# Nanobody substitutions against a bacterial DUF7832 domain-containing protein

The nanobody covered a surface of helices and adjoining loops on a bacterial DUF7832 domain-containing protein, where aromatic side chains lay among polar and acidic ones. All structures and changes in binding described here were computed rather than measured.

Target sequence: MAIDRIDWHSGAENFPADLPLEAGGTHIGMFIAWVINNNLEGVLHQTDSPESVGKVKSRQMTGTEFLIKECDEKFWEDDLNPEGFEFAKHYYESNAYYGDYEAALVTTEPTLYHVQDTWENYNKLSPYIDFAFKKWRKAKSKRWWQFW

Starting nanobody: EVQLVESGGGVVQPGRSLRLSCAASGFIFSNFAMHWVRQAPGKGLEWIGNIDVKGNTEYNPSLKSLVTISRDDSTNTLYLQMNSLRAEDTAIYYCARPPFGAVIGPSNIEYLQYWGKGTLVTVSS

The predicted pose of the binder on its target:
């Protein structure tokens, strides 16, 4: 099952008619960029897309461009390594990511789709994701010790 | 993990009423519009309706007089009330949740992200 897809948004009733279809993927691409910058991408990308992974890390390619070029506009479990997928289930699929995305980037915009796909916006968002990841990892470590 | 579990299906006589439930977990239920969809044997998916976060409902015009959707955010439960059931209402009934931030309607129900396993309703004459 896909975690998210551009066409789920660009085909939605609330998608602004004045935006390109790719605008449905900006929030997805921001998360993917963070995943790659934290080495949580799946082995598929490490073996089949290493140049594009490198371009995301060097900011020559956005996560949205990666999503389009390397992921066929679909964000799947296999795009993540096991830890990355467990975090995405906790953070992305639970809607916690949506709350952080809105808080960081959707302040005066009519919709989340109006957020520009820029590294400046990524820099505003990534501290929220960093915090959520560190918190999740710490909680996961605590539970491990509790079982011993 | 996101889970949707339908219940309340079974065999019912024509003309009777039935209330289905959908128990939701693994997400903030009150932040999502929720949908009911059905699939009669050998047929495609048919959208029944939705209920938004404020409790406003929208229905398939062909079913509008027969169904009522409600939600209880305190118990994370979605409901479908069906009245005056007919043999043609025999179907598997699914609850479904849209993707993050997307508004899904009758023309694009294939984009509903999470689906329950369904509950079978059989209207037997």
């Amino acid at each position: 099952m896909a975690i998210d897809r551009i066409d789920w948004h660009s085909g939605a009733e609330n998608f602004p008619a004045d935006l390109p279809l790719e605008a449905g993927g900006t929030h997805i691409g921001m998360f993917i960029a963070w995943v790659i910058n934290n080495n949580l991408e799946g082995v598929l990308h490490q073996t089949d897309s290493p140049e594009s992974v490198g371009k995301v890390k060097s900011r020559q390619m956005t996560g949205t461009e990666f999503l389009i070029k390397e992921c066929d506009e679909k964000f799947w479990e296999d795009d993540l390594n096991p830890e990355g997928f467990e975090f995405a289930k906790h953070y992305y699929e639970s809607n916690a990511y949506y709350g952080d995305y809105e808080a960081a980037l959707v302040t005066t915009e009519p919709t989340l789709y109006h957020v520009q796909d820029t590294w400046e916006n990524y820099n505003k968002l990534s501290p929220y994701i960093d915090f959520a990841f560190k918190k999740w990892r710490k909680a996961k470590s605590k539970r491990w010790w509790q079982f011993w | 993990e996101v889970q949707l579990v339908e219940s309340g299906g079974g065999v019912v006589q024509p003309g009777r009423s039935l209330r289905l439930s959908c128990a939701a977990s693994g997400f903030i239920f009150s932040n999502f519009a929720m949908h009911w969809v059905r699939q009669a044997p050998g047929k495609g998916l048919e959208w029944i309706g939705n209920i938004d976060v404020k409790g406003n409902t929208e229905y398939n015009p062909s079913l509008k007089s027969l169904v009522t959707i409600s939600r209880d955010d305190s118990t994370n439960t979605l409901y479908l009330q069906m009245n005056s059931l007919r043999a043609e209402d025999t179907a598997i009934y699914y609850c479904a949740r849209p993707p993050f931030g997307a508004v899904i309607g009758p023309s694009n129900i294939e984009y509903l992200q999470y689906w329950g396993k369904g509950t079978l309703v059989t209207v037997s004459s």

Numbering runs sequentially along each chain and follows no antibody scheme. Each mutant was compared with the parent sequence, the best design up to that point. All substitutions were in the binder.

## 1. P99->Y

P99 in CDR3 rested against target W8. The interaction with the P99->Y mutant was predicted to suffer. No reliable pose emerged, but tyrosine may have been too bulky beside W8, or the loop may have needed proline's rigidity.

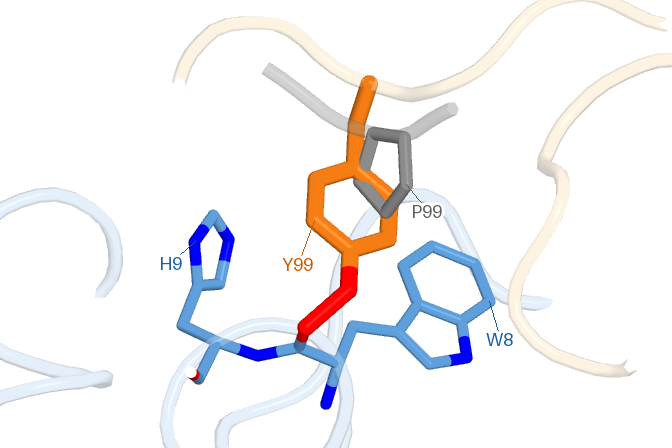
P99->Y near target W8 and H9, with the old side chain gray, the new one orange and target residues blue. Throughout, dashed lines are the polar contacts of just the one model drawn; only those that persist from model to model count as bonds in the text.

## 2. A102->K + Y111->K

In CDR3, A102 lightly contacted target W8, H9, A12, N14 and Y113, while Y111 lay against target W8 and G11. Introduced together, the lysines were a setback for predicted binding. Their placement was uncertain; crowding at 102 or lost aromatic packing at 111 could have contributed.

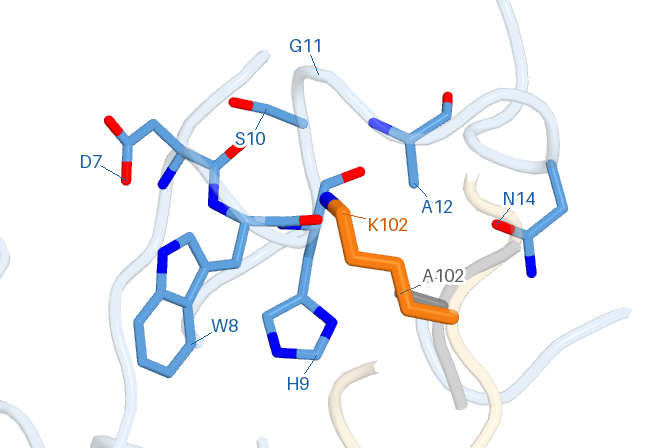
A102->K, overlaid on the parent pose, near target W8, H9, A12 and N14.

## 3. G105->N + P106->D

The backbone of CDR3 residue G105 hydrogen-bonded to target E13, which binder P106 grazed. In this mutant, the modelled interaction was weakened. No dependable structure resulted, although an aspartate near E13 could have been repelled, and replacing glycine and proline could have reshaped the loop.

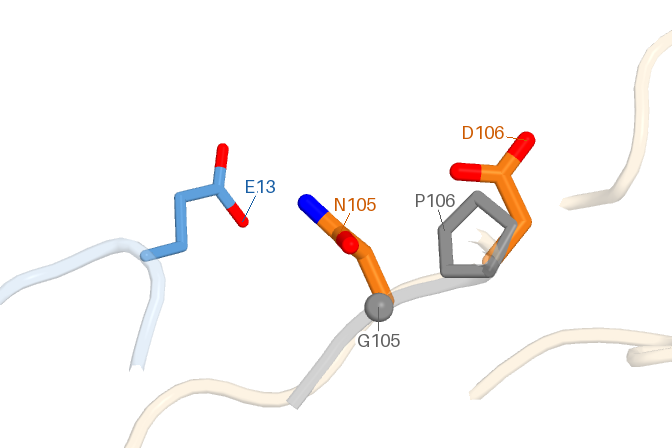
G105->N + P106->D beside target E13.

## 4. N31->Y + I104->V

N31 in CDR1 just reached target N95, and I104 in CDR3 packed against target A12. With both substitutions in place, the binder was predicted to roughly match the parent sequence, which was retained.

Y31 lay against target Y98 and G99, whereas the shorter V104 lost the A12 packing and only brushed target E13. Binder G105 and Y114 also lost hydrogen bonds to target E13 and E93, respectively. Gains and losses may have cancelled.

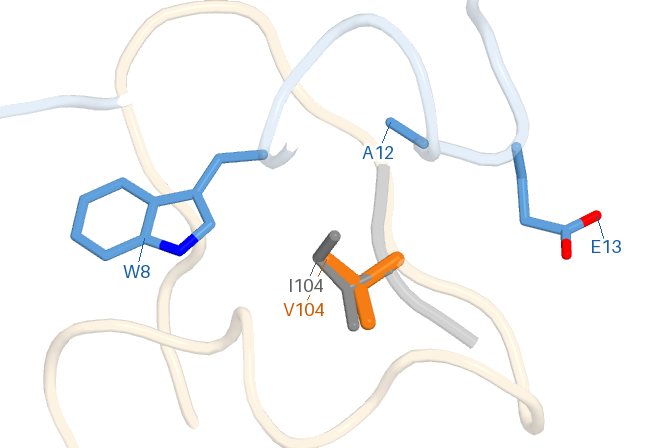
I104->V near target W8, A12 and E13.

## 5. V103->I + N108->D

In CDR3, V103 held target E13 and N14 through packing and backbone hydrogen bonds, and N108 hydrogen-bonded to the backbone of target G11. The computed interaction with this mutant suffered. Its contacts could not be assigned, but aspartate lacks asparagine's hydrogen-bond donor and may have broken the link to G11.

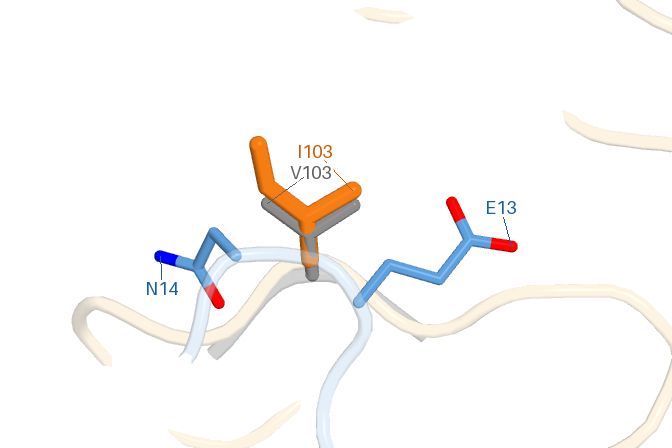
V103->I beside target E13 and N14.

## 6. F100->L + G105->Y

F100 in CDR3 packed against target H27 and Y98, and its backbone bonded to target H9; the G105 backbone bonded to target E13. In this binder, the substitutions were a predicted setback. With no trustworthy pose, the effect of losing a ring at 100 could not be separated from that of adding one at 105.

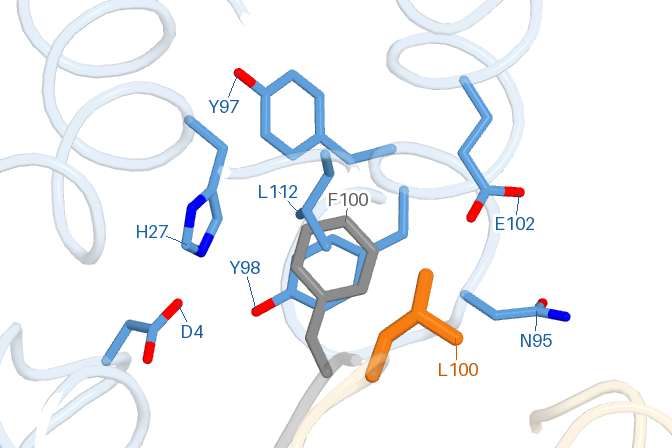
F100->L among target H27, Y97, Y98 and L112.

## 7. R97->Y + Y111->W

R97 in CDR3 made marginal contact with target E93, and Y111 covered target W8 and G11. The predicted interaction was weakened in this mutant. The geometry remained unclear, but removing a positive charge near E93 or enlarging the ring beside W8 may have been unfavorable.

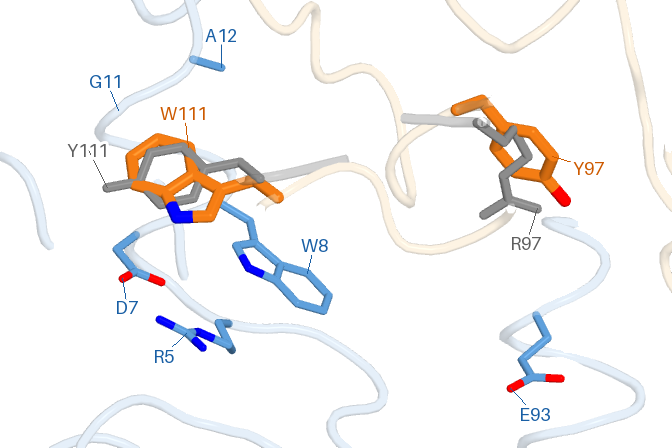
R97->Y + Y111->W near target D7, W8, G11 and E93.

## 8. F100->L + Y111->N

F100 leaned on target H27 and Y98, and Y111 on target W8 and G11. With both replaced, the binder was expected to underperform the parent sequence. It could not be placed reliably, possibly because the smaller side chains offered less packing surface than the rings.

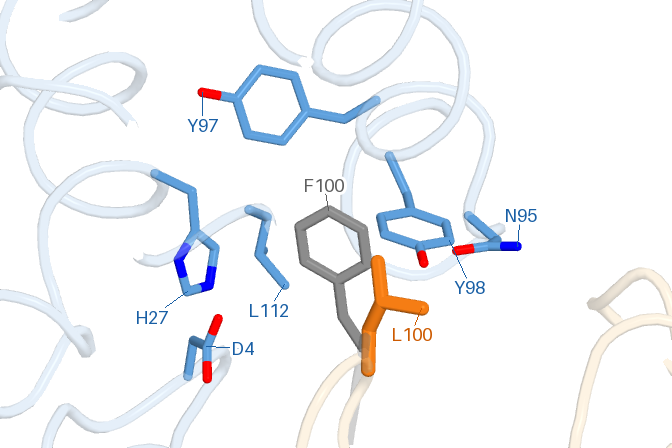
F100->L, overlaid on the parent pose, near target H27, Y97 and Y98.

## 9. F100->K + Y114->W

F100 adjoined target H27 and Y98, while Y114 in CDR3 touched target M1 and hydrogen-bonded to target E93. The interaction with this mutant was computed to suffer. No convincing complex emerged. Lysine plausibly suited the aromatic surroundings poorly, and tryptophan lacked the tyrosine hydroxyl.

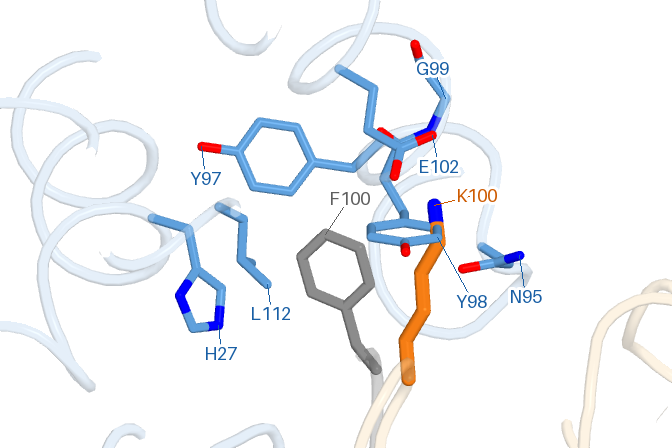
F100->K, overlaid on the parent pose, near target H27, Y97, Y98 and L112.

## 10. R97->F + F100->L

R97 skimmed target E93, and F100 sat against target H27 and Y98. Introducing the pair set predicted binding back. The pose was again uncertain. Every mutant containing F100->L had fared worse, suggesting a need for the ring, although each carried a second substitution.

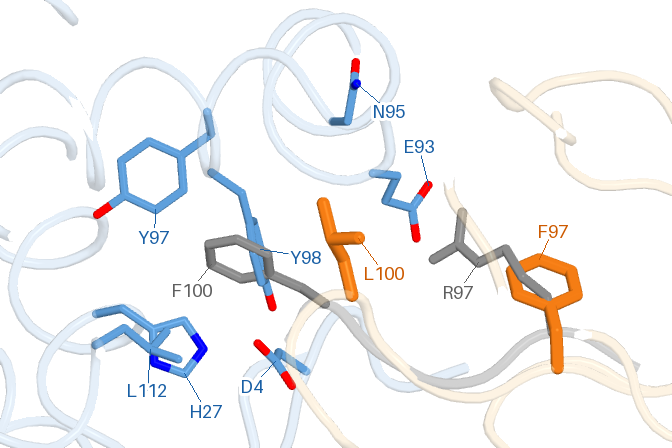
R97->F + F100->L near target H27, E93, Y97 and Y98.

## 11. I28->N + A102->M

I28 in CDR1 grazed target S94, and A102 lay close to target W8, H9, A12, N14 and Y113. In this mutant, the modelled interaction was weakened. No firm contacts explained the result, but, as with lysine, there may have been too little room for a long side chain at 102.

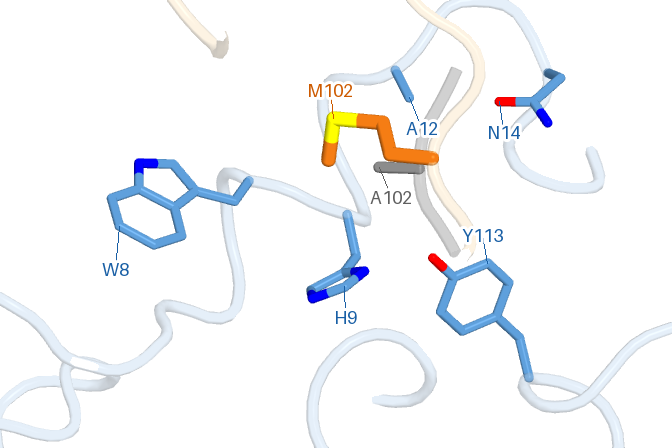
A102->M among target W8, H9, A12, N14 and Y113.

## 12. F100->K + Y111->F

F100 contacted target H27 and Y98, and Y111 contacted target W8 and G11. Carrying both substitutions, the binder was predicted to fall short of the parent sequence. Its position was unresolved. Placing a charge at 100 seemed the likelier cause, though loss of the Y111 hydroxyl could not be excluded.

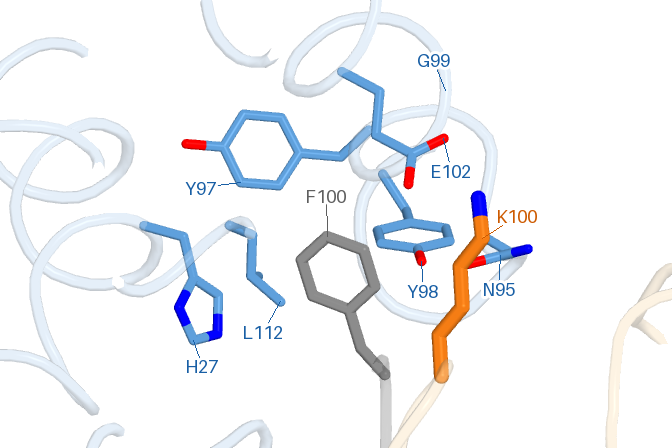
F100->K, overlaid on the parent pose, beside target H27, Y97 and Y98.

## 13. N31->Y

The parent sequence was still the starting nanobody, in which N31 only brushed target N95. The interaction was predicted to benefit from N31->Y, and the substitution was carried forward.

Y31 packed against target Y98 and G99, probably because its ring could reach a helix surface left open by glycine. Binder Y111 gained contact with target D7. The improvement came although binder G105 lost its bond to target E13 and binder E58 approached that like charge. By comparison, I104->V appeared to have offset this benefit in mutant 4.

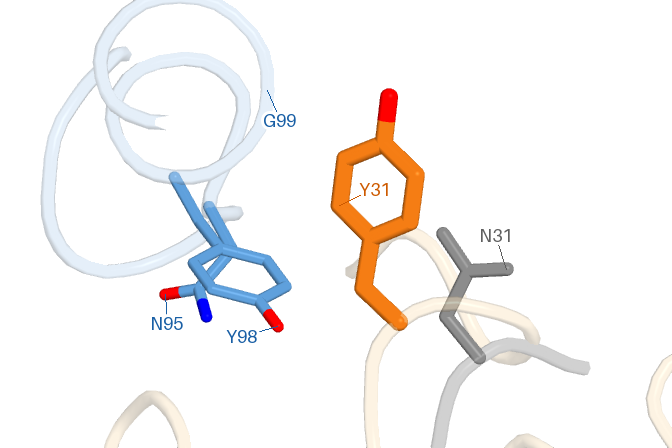
N31->Y beside target N95, Y98 and G99.

## 14. F32->I + E58->K

F32 in CDR1 rested on target N95, and E58 in CDR2 lay near the likewise negative target E13. Together, the substitutions were a large improvement for predicted binding, and the mutant became the parent sequence.

K58 packed against E13 and formed a salt bridge with it. I32 kept only slight contact with N95, while binder I28 gained packing against target A96. Turning repulsion into attraction was the likeliest explanation, although neither substitution was tested alone.

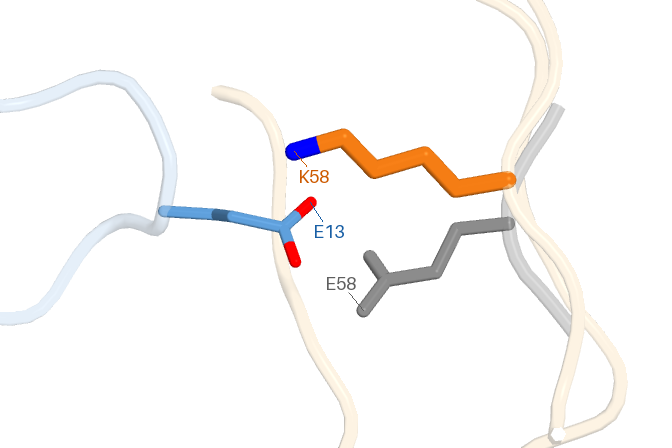
E58->K beside target E13.

## 15. V103->I

V103 made backbone hydrogen bonds to target E13 and N14 and packed against N14. In the V103->I mutant, the predicted interaction was essentially preserved, and the parent sequence was kept.

I103 made the same contacts, consistent with a position that worked mainly through its backbone. This pointed to N108->D as the liability in mutant 5, albeit in a different background.

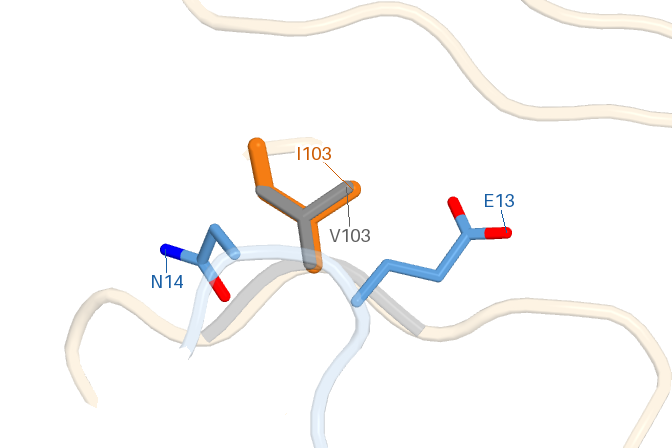
V103->I near target E13 and N14.

## 16. Y31->T + G105->Y

Y31 lay against target Y98 and G99, while G105 now scarcely contacted target E13. With these substitutions in place, the binder was predicted to fall far below the parent sequence, and both were discarded.

T31 hydrogen-bonded to target N95 but gave up the ring's packing. Y105 pressed against target A12 and E13, while binder I104 lost contact with A12, binder N50 lost a hydrogen bond to E13, and binder P99 lost packing against target H9. Both the missing ring and disturbance around 105 may have contributed.

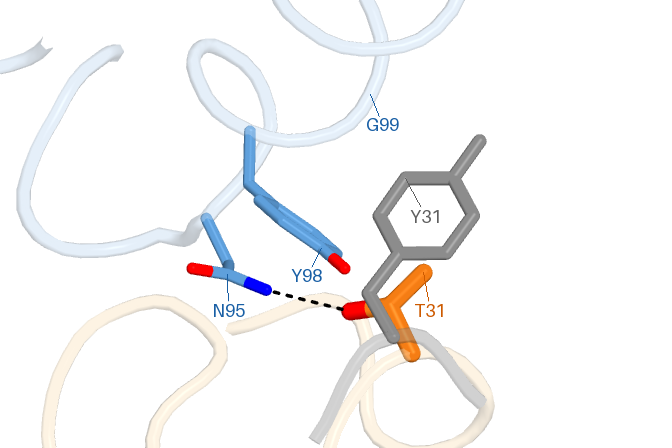
Y31->T beside target N95, Y98 and G99.

## 17. I32->S + V53->K

I32 lightly touched target N95, and V53 in CDR2 had no consistent target contact. The computed interaction benefited from the pair, which was retained.

K53 formed a salt bridge with target E102 and both packed against and hydrogen-bonded to target Y98; S32 remained marginal. Binder I28 shifted its packing from target A96 to N95, which binder Y31 also engaged. Lysine's reach and charge probably accounted for the gain, but its contribution was not isolated.

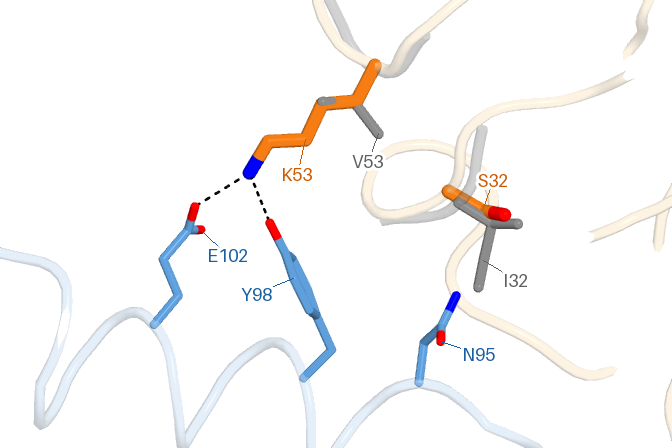
I32->S + V53->K near target N95, Y98 and E102.

## Final design and target preferences

The best design was mutant 17, which carried N31->Y + F32->S + V53->K + E58->K and was predicted to bind far better than the starting nanobody.

Final sequence: EVQLVESGGGVVQPGRSLRLSCAASGFIFSYSAMHWVRQAPGKGLEWIGNIDKKGNTKYNPSLKSLVTISRDDSTNTLYLQMNSLRAEDTAIYYCARPPFGAVIGPSNIEYLQYWGKGTLVTVSS

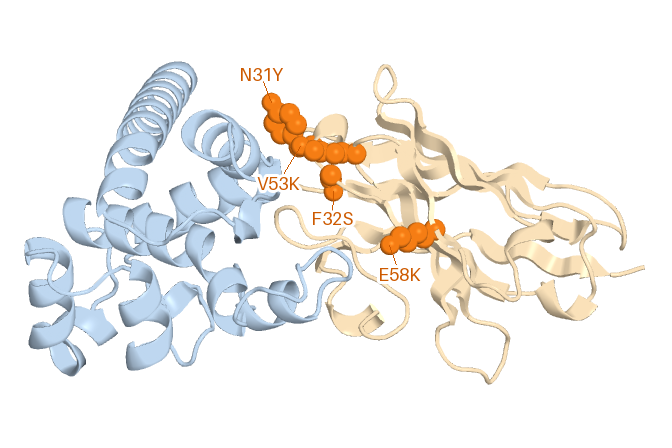
The final complex, with the target pale blue, the binder pale orange and side chains differing from the start as orange spheres.

The predictions favored keeping the original CDR3. In the confidently modelled final complex, F100 sat among target H9, H27, Y92, Y97, Y98, Y101 and L112, while binder P99, Y111 and Q113 packed against target W8. Binder G101 and V103 supplied backbone hydrogen bonds to the target's E13–N14 loop. The apparent preferences were proline at 99, the existing aromatics at 100 and 111, a small residue at 102, valine or isoleucine at 103, isoleucine at 104 and a hydrogen-bond donor at 108, although most rested on paired substitutions.

Predicted gains came from CDR1 and CDR2: tyrosine at 31 against target Y98 and G99, and lysines at 53 and 58 facing target E102 and E13, respectively. K58 still packed against E13 in the final model, though the salt bridge was no longer evident. Position 32 did not appear to need a ring. The predictions argued against acidic residues near target E13, replacement of binder G105, and removal of the binder's rings at 31, 100 or 111.